Scientist: The target is a bacterial response regulatory domain-containing protein, with this sequence: MTASDTNRVRQSVVLLIAESPAASRELGEAIEALGCMCHAVHDLAQAENILTHYAPDCVVMNYATPDGHGAELIGLLRRRMMHKRTPIVLITGEITEVELERAIMHGIYAYLAKPFRVEELQRLVGAAIADYHTARLRKP

The starting minibinder is: MPSKKERRKIFIKFMIELWENEDDPEKRRKLIEKAAEVASEFKDKYADKIRELLSNGASPTEIVRIIIELFRDLEEE

Predicted starting complex, target first:
């Protein structure tokens, strides 16, 4: 069998935060093609509620940064996950130098600028999950 | 040596320039080489990772991810 079959004892969970159901559909399909379960939400309150109940293996945020408070939202989500270093992948169409610095200071794993190829998202999410699991094995 | 704040600005600038020049392979290569040189001033393992990715034709997204990892490591020191 392939190495991918031996790498998953249980299905990895990705929390997808996107502004609408239409925005989440294509991204969710790409994430599920990795063999992950994708739980899509469309507002911050839903995301915060989920994070109080379980820790996903990766968070993907798809927001338009100039009108939002993308870096602030990342900080808020980070506080909900304060003992877990769940990787956050930020997807956006534009970001200022100040906003990118703030997002990185809040601990994003990666930033993916639109437009992007689906394969790029899949590689980033896969890498994020793998790094997360490796880091957890290092810490008892 | 640049201050920690100045280093952050340098890394942020590299990441943005890589995305702005993703269609210019020569300028992209030069930016990645410079990023490796800057990384070696802090942590050789990240410079080695960047050089390995460059020799393998890695995308700008993969290089930016390593720069973010270095940035985060430096903040924890």
């Amino acid at each position: 069998m392939t190495a991918s079959d031996t790498n998953r004892v249980r299905q990895s969970v990705v929390l997808l935060i996107a502004e609408s159901p239409a925005a989440s559909r294509e991204l969710g399909e790409a994430i599920e093609a990795l063999g992950c379960m994708c739980h899509a939400v469309h507002d911050l309150a839903q995301a915060e509620n989920i994070l109080t109940h379980y820790a996903p293996d990766c968070v993907v945020m798809n927001y338009a940064t100039p009108d939002g408070h993308g870096a602030e939202l990342i900080g808020l989500l980070r506080r909900r996950m304060m003992h877990k270093r769940t990787p956050i992948v930020l997807i956006t169409g534009e970001i200022t130098e100040v906003e990118l610095e703030r997002a990185i200071m809040h601990g994003i794993y990666a930033y993916l600028a639109k437009p992007f190829r689906v394969e790029e998202l899949q590689r980033l999410v896969g890498a994020a999950i793998a790094d997360y699991h490796t880091a957890r094995l290092r810490k008892p | 040596m640049p201050s920690k704040k100045e280093r952050r600005k340098i890394f942020i600038k590299f990441m943005i320039e890589l995305w702005e020049n993703e269609d210019d392979p020569e300028k992209r290569r030069k930016l990645i080489e410079k990023a490796a040189e800057v990384a070696s001033e802090f942590k050789d393992k990240y410079a080695d990772k960047i050089r390995e990715l460059l020799s393998n034709g890695a995308s700008p997204t993969e290089i930016v991810r390593i720069i973010i990892e270095l940035f985060r490591d430096l903040e924890e020191e």

Colleague: Nothing here is measured; every structure and every effect on binding is a model's prediction.

Scientist: The first variant changes the binder's glutamate 22 to lysine and serine 59 to glutamate, both in loops. What happens?

Colleague: The starting design has no reliable placement, so neither old residue has known contacts. The predicted effect is positive, and this variant becomes the reference. Lys22 forms a salt bridge with the target's Glu120, while Glu59 pairs with the target's Arg117 and Arg123, despite lying near Glu120. Complementary charges probably help position the binder, though either change could be responsible.

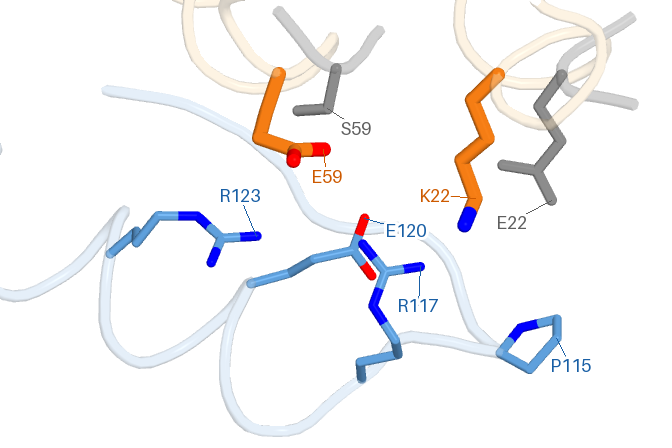
Serine 59 to glutamate and glutamate 22 to lysine near the target's Arg117, Glu120 and Arg123, with old side chains gray, new ones orange and target residues blue. Only one of the repeated predictions is pictured each time, with dashes for its possible hydrogen bonds; the text goes by what most predictions agree on, which may be fewer bonds.

Scientist: What about arginine 8 to isoleucine in helix 1, with arginine 72 to lysine in helix 4?

Colleague: Arg8 lies against the target's Met105 and forms a salt bridge with its Glu101; Arg72 touches the target's Gly107. The variant underperforms in silico and has no dependable pose, so the reference stays. Losing that salt bridge is one possible cause.

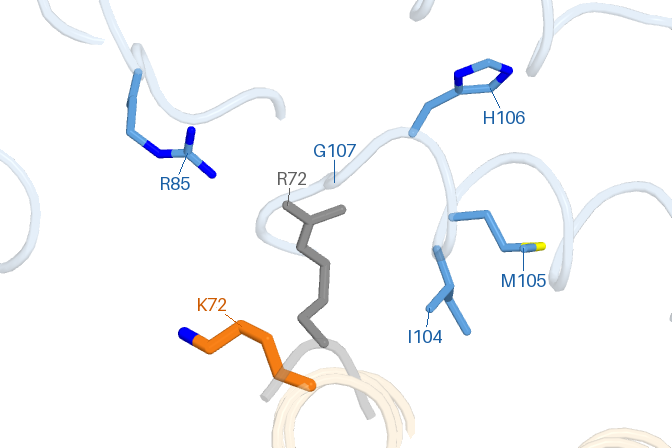
Arginine 72 to lysine beside the target's Ile104, Met105 and Gly107.

Scientist: And aspartate 23 to tyrosine, with arginine 72 to glutamine?

Colleague: Asp23, in a loop, has no lasting contact, and Arg72 meets the target's Gly107. This pair is predicted to boost binding greatly, and both changes carry forward. Tyr23 only grazes the target's Pro115 and Arg117. Gln72 rests on the target's Ile104 and hydrogen-bonds to the backbone of Ile104 and Ile108. Its amide seems well suited to that exposed backbone, although the gain belongs to the pair.

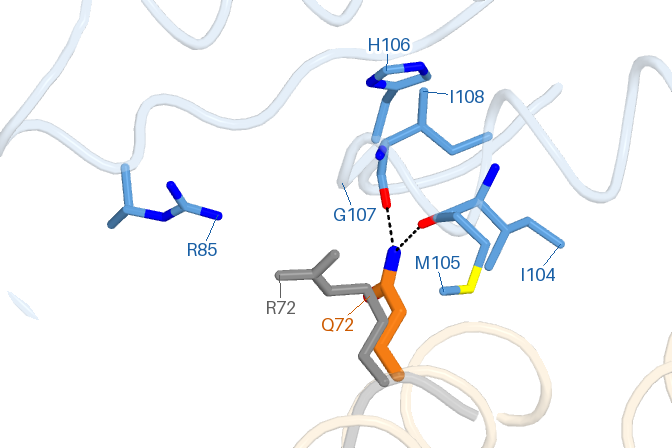
Arginine 72 to glutamine near the target's Ile104, Gly107 and Ile108.

Scientist: Suppose we change tyrosine 23 to alanine, phenylalanine 71 to valine and glutamine 72 to phenylalanine?

Colleague: Besides the Tyr23 and Gln72 contacts, that affects Phe71's packing against the target's Ile104 and Met105. The predicted effect is negative. Ala23 makes no stable contact, and Val71 keeps only Ile104. Phe72 covers Ile104, Met105 and Gly107, but its ring cannot replace the backbone hydrogen bonds, which may matter. The binder's Lys22 also loses its salt bridge.

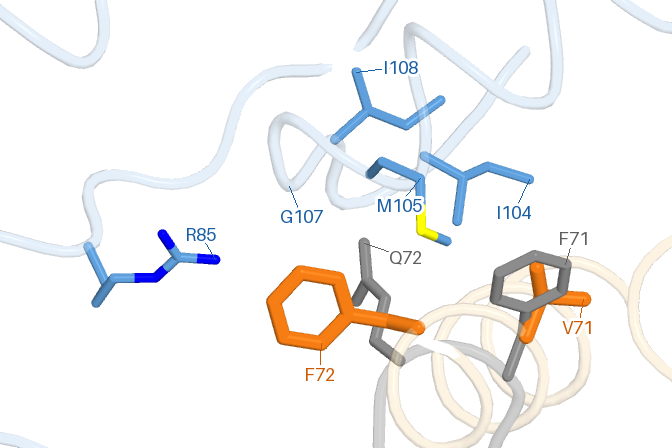
Glutamine 72 to phenylalanine and phenylalanine 71 to valine near the target's Ile104, Met105 and Gly107.

Scientist: How about lysine 9 to leucine, isoleucine 12 to leucine and phenylalanine 71 to tyrosine?

Colleague: Lys9 has no steady partner, Ile12 sits against the target's Glu97, Leu100 and Glu101, and Phe71 against its Ile104 and Met105. Predicted binding is about unchanged, so the reference stands. Leu9 brushes Glu97, Leu12 keeps the same neighbors, and Tyr71 trades Met105 for packing and a hydrogen bond with Glu101. The binder's Arg8 and Met15 lose some packing, perhaps offsetting any gain.

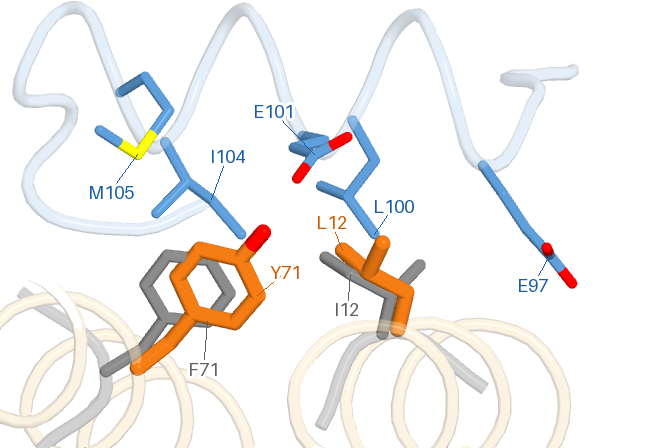
Isoleucine 12 to leucine and phenylalanine 71 to tyrosine near the target's Leu100, Glu101 and Ile104.

Scientist: Within helix 4, what do isoleucine 68 to methionine, glutamine 72 to lysine and glutamate 75 to tryptophan do?

Colleague: Ile68 nestles against the target's Ile104, Ala110 and Tyr111, Gln72 holds the target's backbone, and Glu75 touches its Met105. The variant underperforms badly in silico. Met68 exchanges Tyr111 for Ile108, Lys72 loses steady contact, and Trp75 moves onto Ile104. The binder's Met15 and Phe71 both leave Ile104, suggesting that the hydrophobic fit is disturbed.

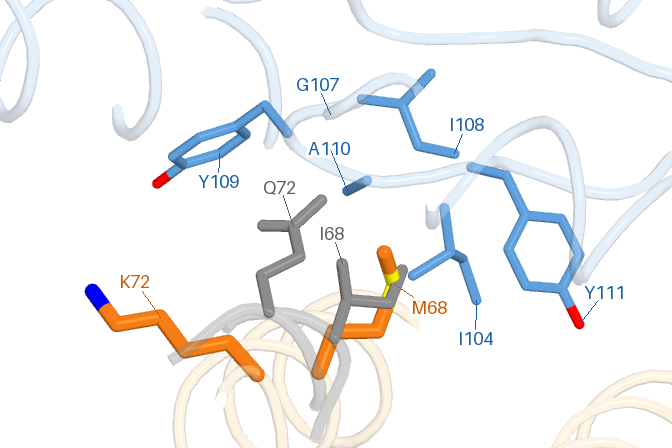
Isoleucine 68 to methionine and glutamine 72 to lysine near the target's Ile104, Ile108 and Tyr111.

Scientist: What about glutamine 72 to glycine alone?

Colleague: That removes the side chain bonded to the backbone of the target's Ile104 and Ile108. It is predicted to diminish binding. Gly72 has no lasting contact, and a new bond from the binder's Tyr23 to the target's Arg117 backbone does not compensate. This isolates Gln72's contribution, though glycine may also loosen the helix.

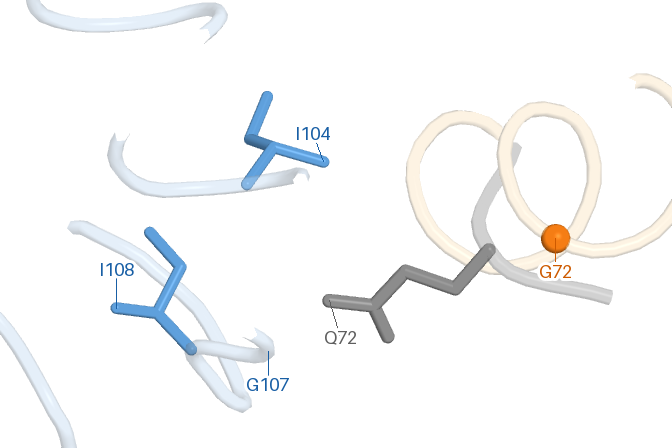
Glutamine 72 to glycine beside the target's Ile104, Gly107 and Ile108.

Scientist: And methionine 15 to phenylalanine, lysine 22 to tryptophan and phenylalanine 71 to valine?

Colleague: Met15 and Phe71 both touch the target's Ile104, while Lys22 bonds to its Pro115 backbone and Glu120. The predicted effect is strongly negative. Phe15 adds Leu100, but Trp22 finds no steady partner and Val71 loses Met105. The binder's Arg65 also loses a hydrogen bond to the target's Tyr109. Extra hydrophobic bulk apparently cannot make up for these losses.

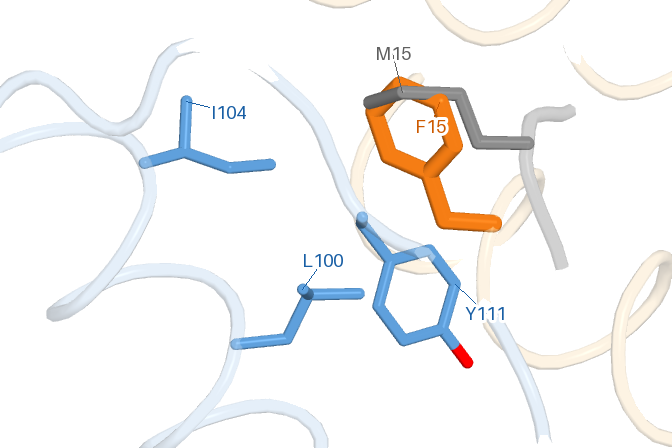
Methionine 15 to phenylalanine among the target's Leu100, Ile104 and Tyr111.

Scientist: What if we change isoleucine 12 to arginine and glutamate 59 to lysine?

Colleague: Ile12 lies against the target's Glu97, Leu100 and Glu101; Glu59 pairs with its Arg123, close to Glu120. Predicted binding falls sharply, and no convincing pose remains. Despite the nearby glutamates, Arg12 may put charge where Leu100 needs a nonpolar partner, and Arg123 could repel Lys59.

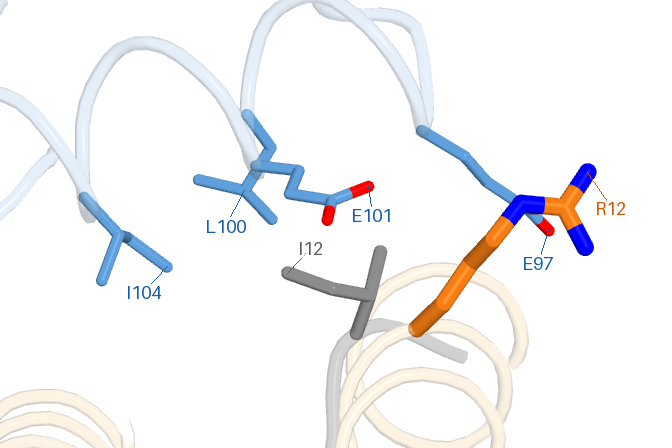
Isoleucine 12 to arginine, overlaid on the reference pose, near the target's Glu97, Leu100 and Glu101.

Scientist: How does glutamine 72 to glutamate fare?

Colleague: Gln72's amide donates hydrogen bonds to the target's backbone at Ile104 and Ile108. The variant underperforms in silico, with Glu72 merely skimming Ile108. Glutamate has nearly the same shape but ordinarily cannot donate to backbone carbonyls, so the donor seems to matter.

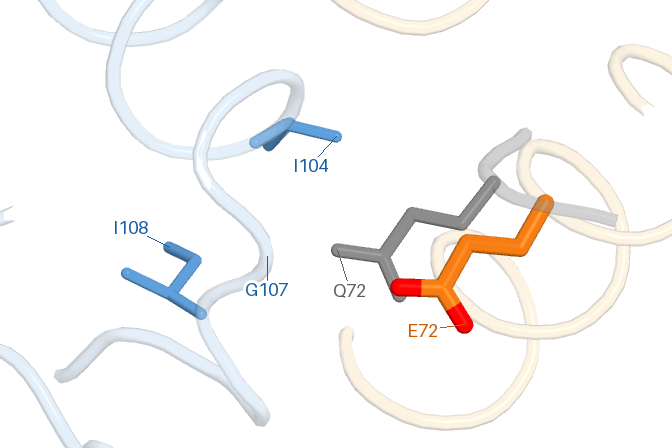
Glutamine 72 to glutamate beside the target's Ile104, Gly107 and Ile108.

Scientist: And isoleucine 16 to valine with isoleucine 68 to phenylalanine?

Colleague: Ile16 contacts the target's Glu97 and Leu100, and Ile68 its Ile104, Ala110 and Tyr111. Together the changes are predicted to diminish binding severely, leaving the placement uncertain. A ring may crowd position 68, or valine may fall short at 16.

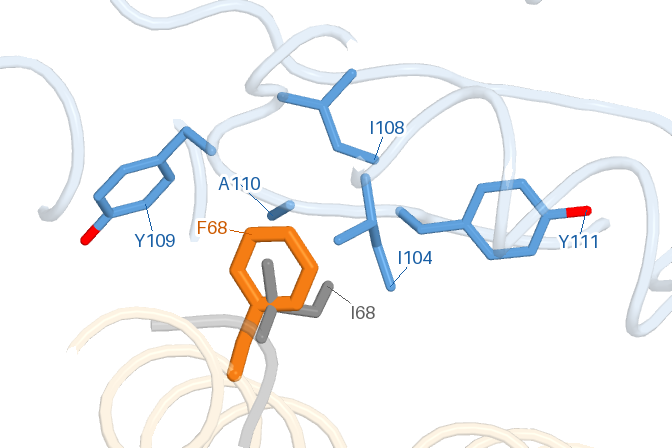
Isoleucine 68 to phenylalanine near the target's Ile104, Ala110 and Tyr111.

Scientist: What about arginine 8 to leucine, isoleucine 16 to leucine and lysine 22 to glutamate?

Colleague: Arg8 and Lys22 form salt bridges with the target's Glu101 and Glu120, respectively, and Ile16 touches its Glu97 and Leu100. The predicted effect is heavily negative, with no trustworthy pose. Neither bridge can form, and Glu22 would face a like charge, which plausibly contributes.

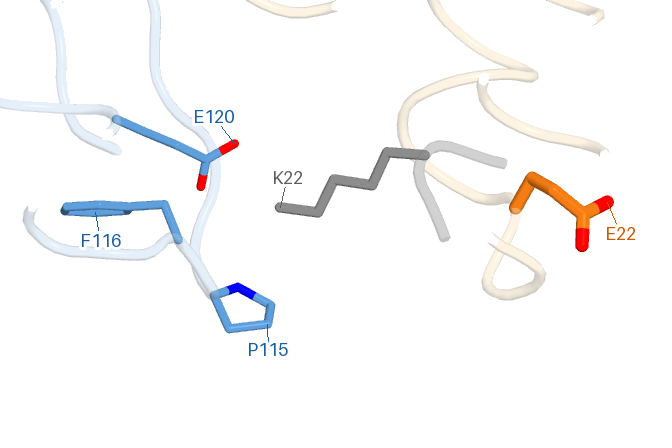
Lysine 22 to glutamate, overlaid on the reference pose, near the target's Pro115, Phe116 and Glu120.

Scientist: Take lysine 9 to asparagine and arginine 65 to alanine. What follows?

Colleague: Lys9 lacks a steady contact. Arg65, in helix 4, lies along the target's Tyr109, Ala110 and Leu124, hydrogen-bonds to Tyr109 and pairs with Asp131. The variant does far worse in silico and cannot be placed reliably. Removing Arg65's long, charged side chain is the likelier cause, though it is not isolated.

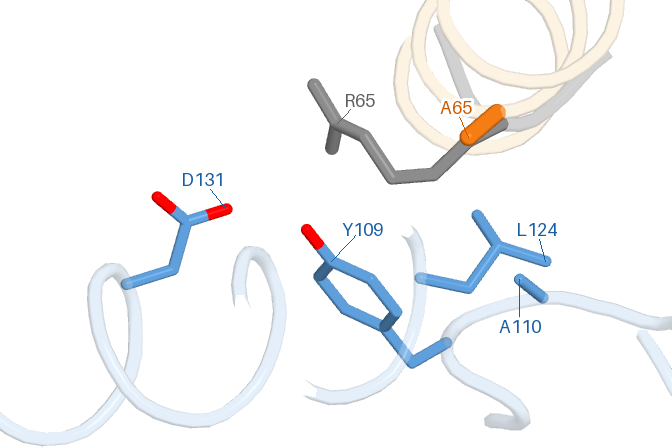
Arginine 65 to alanine, overlaid on the reference pose, near the target's Tyr109, Leu124 and Asp131.

Scientist: And valine 64 to tryptophan with isoleucine 68 to valine?

Colleague: Both old residues touch the target's Tyr111, and Ile68 also meets its Ile104 and Ala110. These changes are predicted to diminish binding greatly. Trp64 spreads over Ile104, Ile108, Tyr109 and Ala110 and bonds to the Tyr109 backbone, but Val68 hardly reaches Ile108. The binder's Trp19 and Lys22 lose contacts too, so the large ring may be displacing the binder.

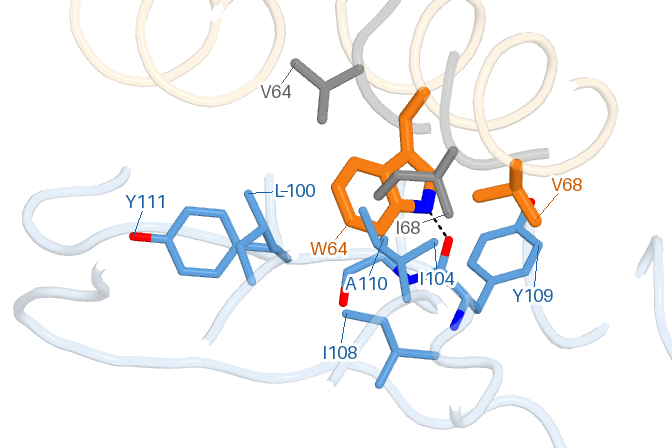
Valine 64 to tryptophan and isoleucine 68 to valine near the target's Ile104, Tyr109 and Tyr111.

Scientist: How about isoleucine 12 to leucine, methionine 15 to tyrosine and arginine 65 to glutamine?

Colleague: Ile12 sits by the target's Leu100, Met15 on its Ile104, and Arg65 spans its Tyr109 to Asp131. The predicted effect is negative. Leu12 keeps its contacts, while Tyr15 shifts to the target's Ile95, Leu100 and Tyr111, bonding to the Tyr111 backbone. Gln65 holds Tyr109 but gives up Ala110, Leu124 and the salt bridge, which may outweigh those additions.

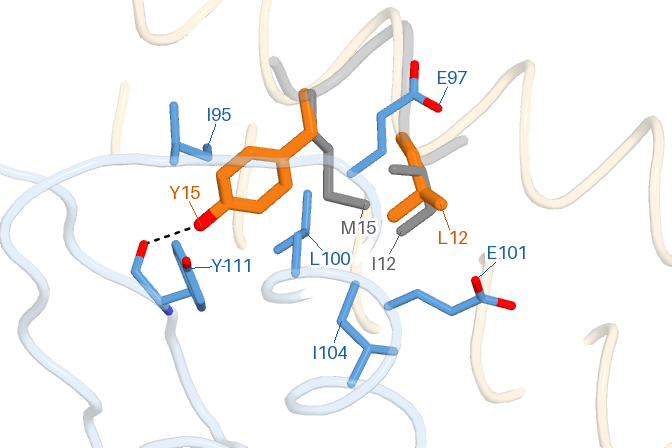
Isoleucine 12 to leucine and methionine 15 to tyrosine near the target's Ile95, Leu100 and Tyr111.

Scientist: What does tryptophan 19 to glutamate do?

Colleague: Trp19, in helix 1, rests on the target's Leu112, Ala113 and Phe116. The variant outperforms the reference in silico and replaces it. Glu19 lies against Tyr111 and Ala113 and hydrogen-bonds to the Ala113 backbone. The binder's Tyr23 also gains a bond to the target's Arg117 backbone and packing with Glu120. This strand seems to prefer a hydrogen-bond acceptor to a bulky ring.

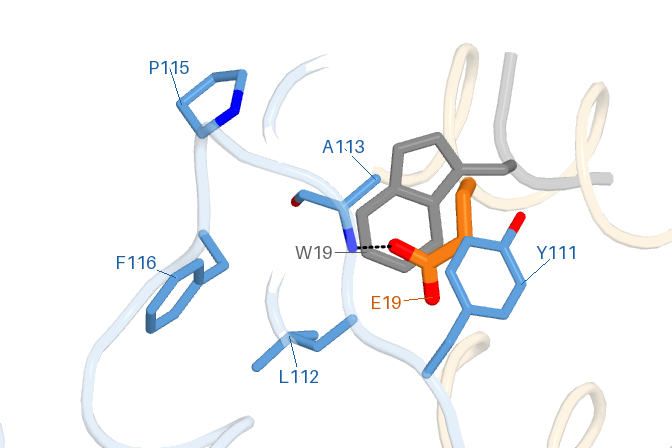
Tryptophan 19 to glutamate beside the target's Tyr111, Leu112, Ala113 and Phe116.

Scientist: And isoleucine 12 to valine, methionine 15 to isoleucine and phenylalanine 71 to isoleucine?

Colleague: Ile12 meets the target's Glu97, Leu100 and Glu101. Met15 touches its Ile104 and makes a backbone hydrogen bond with Tyr111, and Phe71 covers Ile104 and Met105. The combination is predicted to boost binding and becomes the reference. Val12 keeps its neighbors, Ile15 settles on Leu100 and Tyr111, and Ile71 retains Ile104. The binder's Ile68 gains packing with Tyr111, so compact branched side chains may collectively fit better.

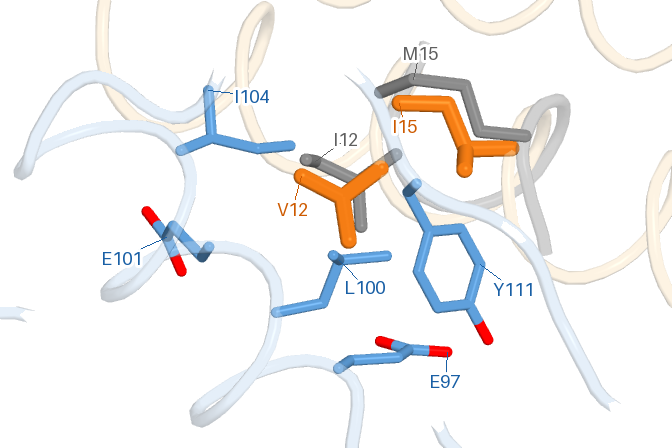
Isoleucine 12 to valine and methionine 15 to isoleucine near the target's Leu100, Ile104 and Tyr111.

Scientist: What about arginine 8 to valine, valine 12 to tyrosine and isoleucine 15 to methionine?

Colleague: Arg8 pairs with the target's Glu101 and touches Met105, while Val12 and Ile15 flank its Leu100. The predicted effect is strongly negative. Val8 makes no lasting contact, Tyr12 and Met15 both reach Ile104, and the binder's Ile16 slips from Leu100 to Thr96. The missing salt bridge and crowding by tyrosine are both plausible causes.

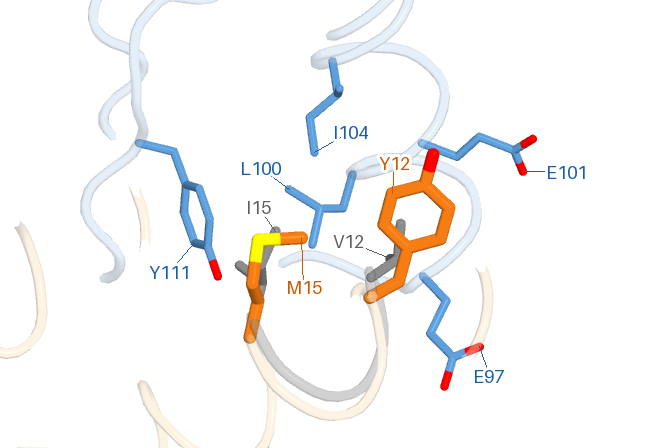
Valine 12 to tyrosine and isoleucine 15 to methionine near the target's Leu100, Glu101 and Ile104.

Scientist: Which design comes out best overall?

Colleague: The reference carrying Val12, Ile15, Glu19, Lys22, Tyr23, Glu59, Ile71 and Gln72. It far outperforms the start in silico and has a confidently modelled interface: MPSKKERRKIFVKFIIELEENKYDPEKRRKLIEKAAEVASEFKDKYADKIRELLSNGAEPTEIVRIIIELIQDLEEE

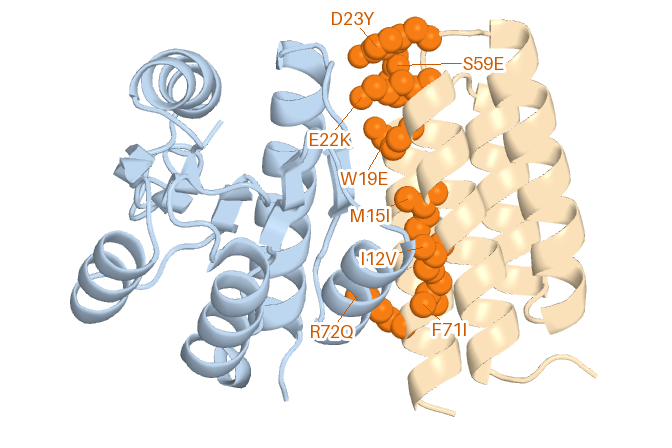
The final complex, with the target pale blue, the binder pale orange and side chains that differ from the start as orange spheres.

Scientist: So what does this target want from a binder?

Colleague: The predictions favor compact hydrophobic side chains at binder positions 12, 15, 16, 64, 68 and 71, covering the target's Leu100, Ile104, Ala110 and Tyr111. Around them, they favor polar groups that meet the target's backbone: a donor, Gln72, at Ile104 and Ile108; an acceptor, Glu19, at Ala113; Lys22 at Ala113 and Pro115; and Tyr23 at Arg117. Single changes give the clearest support to positions 19 and 72.

They also favor keeping Arg8 opposite the target's Glu101 and Arg65 against its Tyr109, although that evidence comes from combined changes. Glu59's role is less certain, since its salt bridges are absent from the final model.

They disfavor removing those arginines, replacing Gln72, reversing the charges at 22 or 59, and putting charge at 12. Variants that add large rings at 12, 15, 64 or 68 also underperform in silico, even when the ring itself touches more of the target.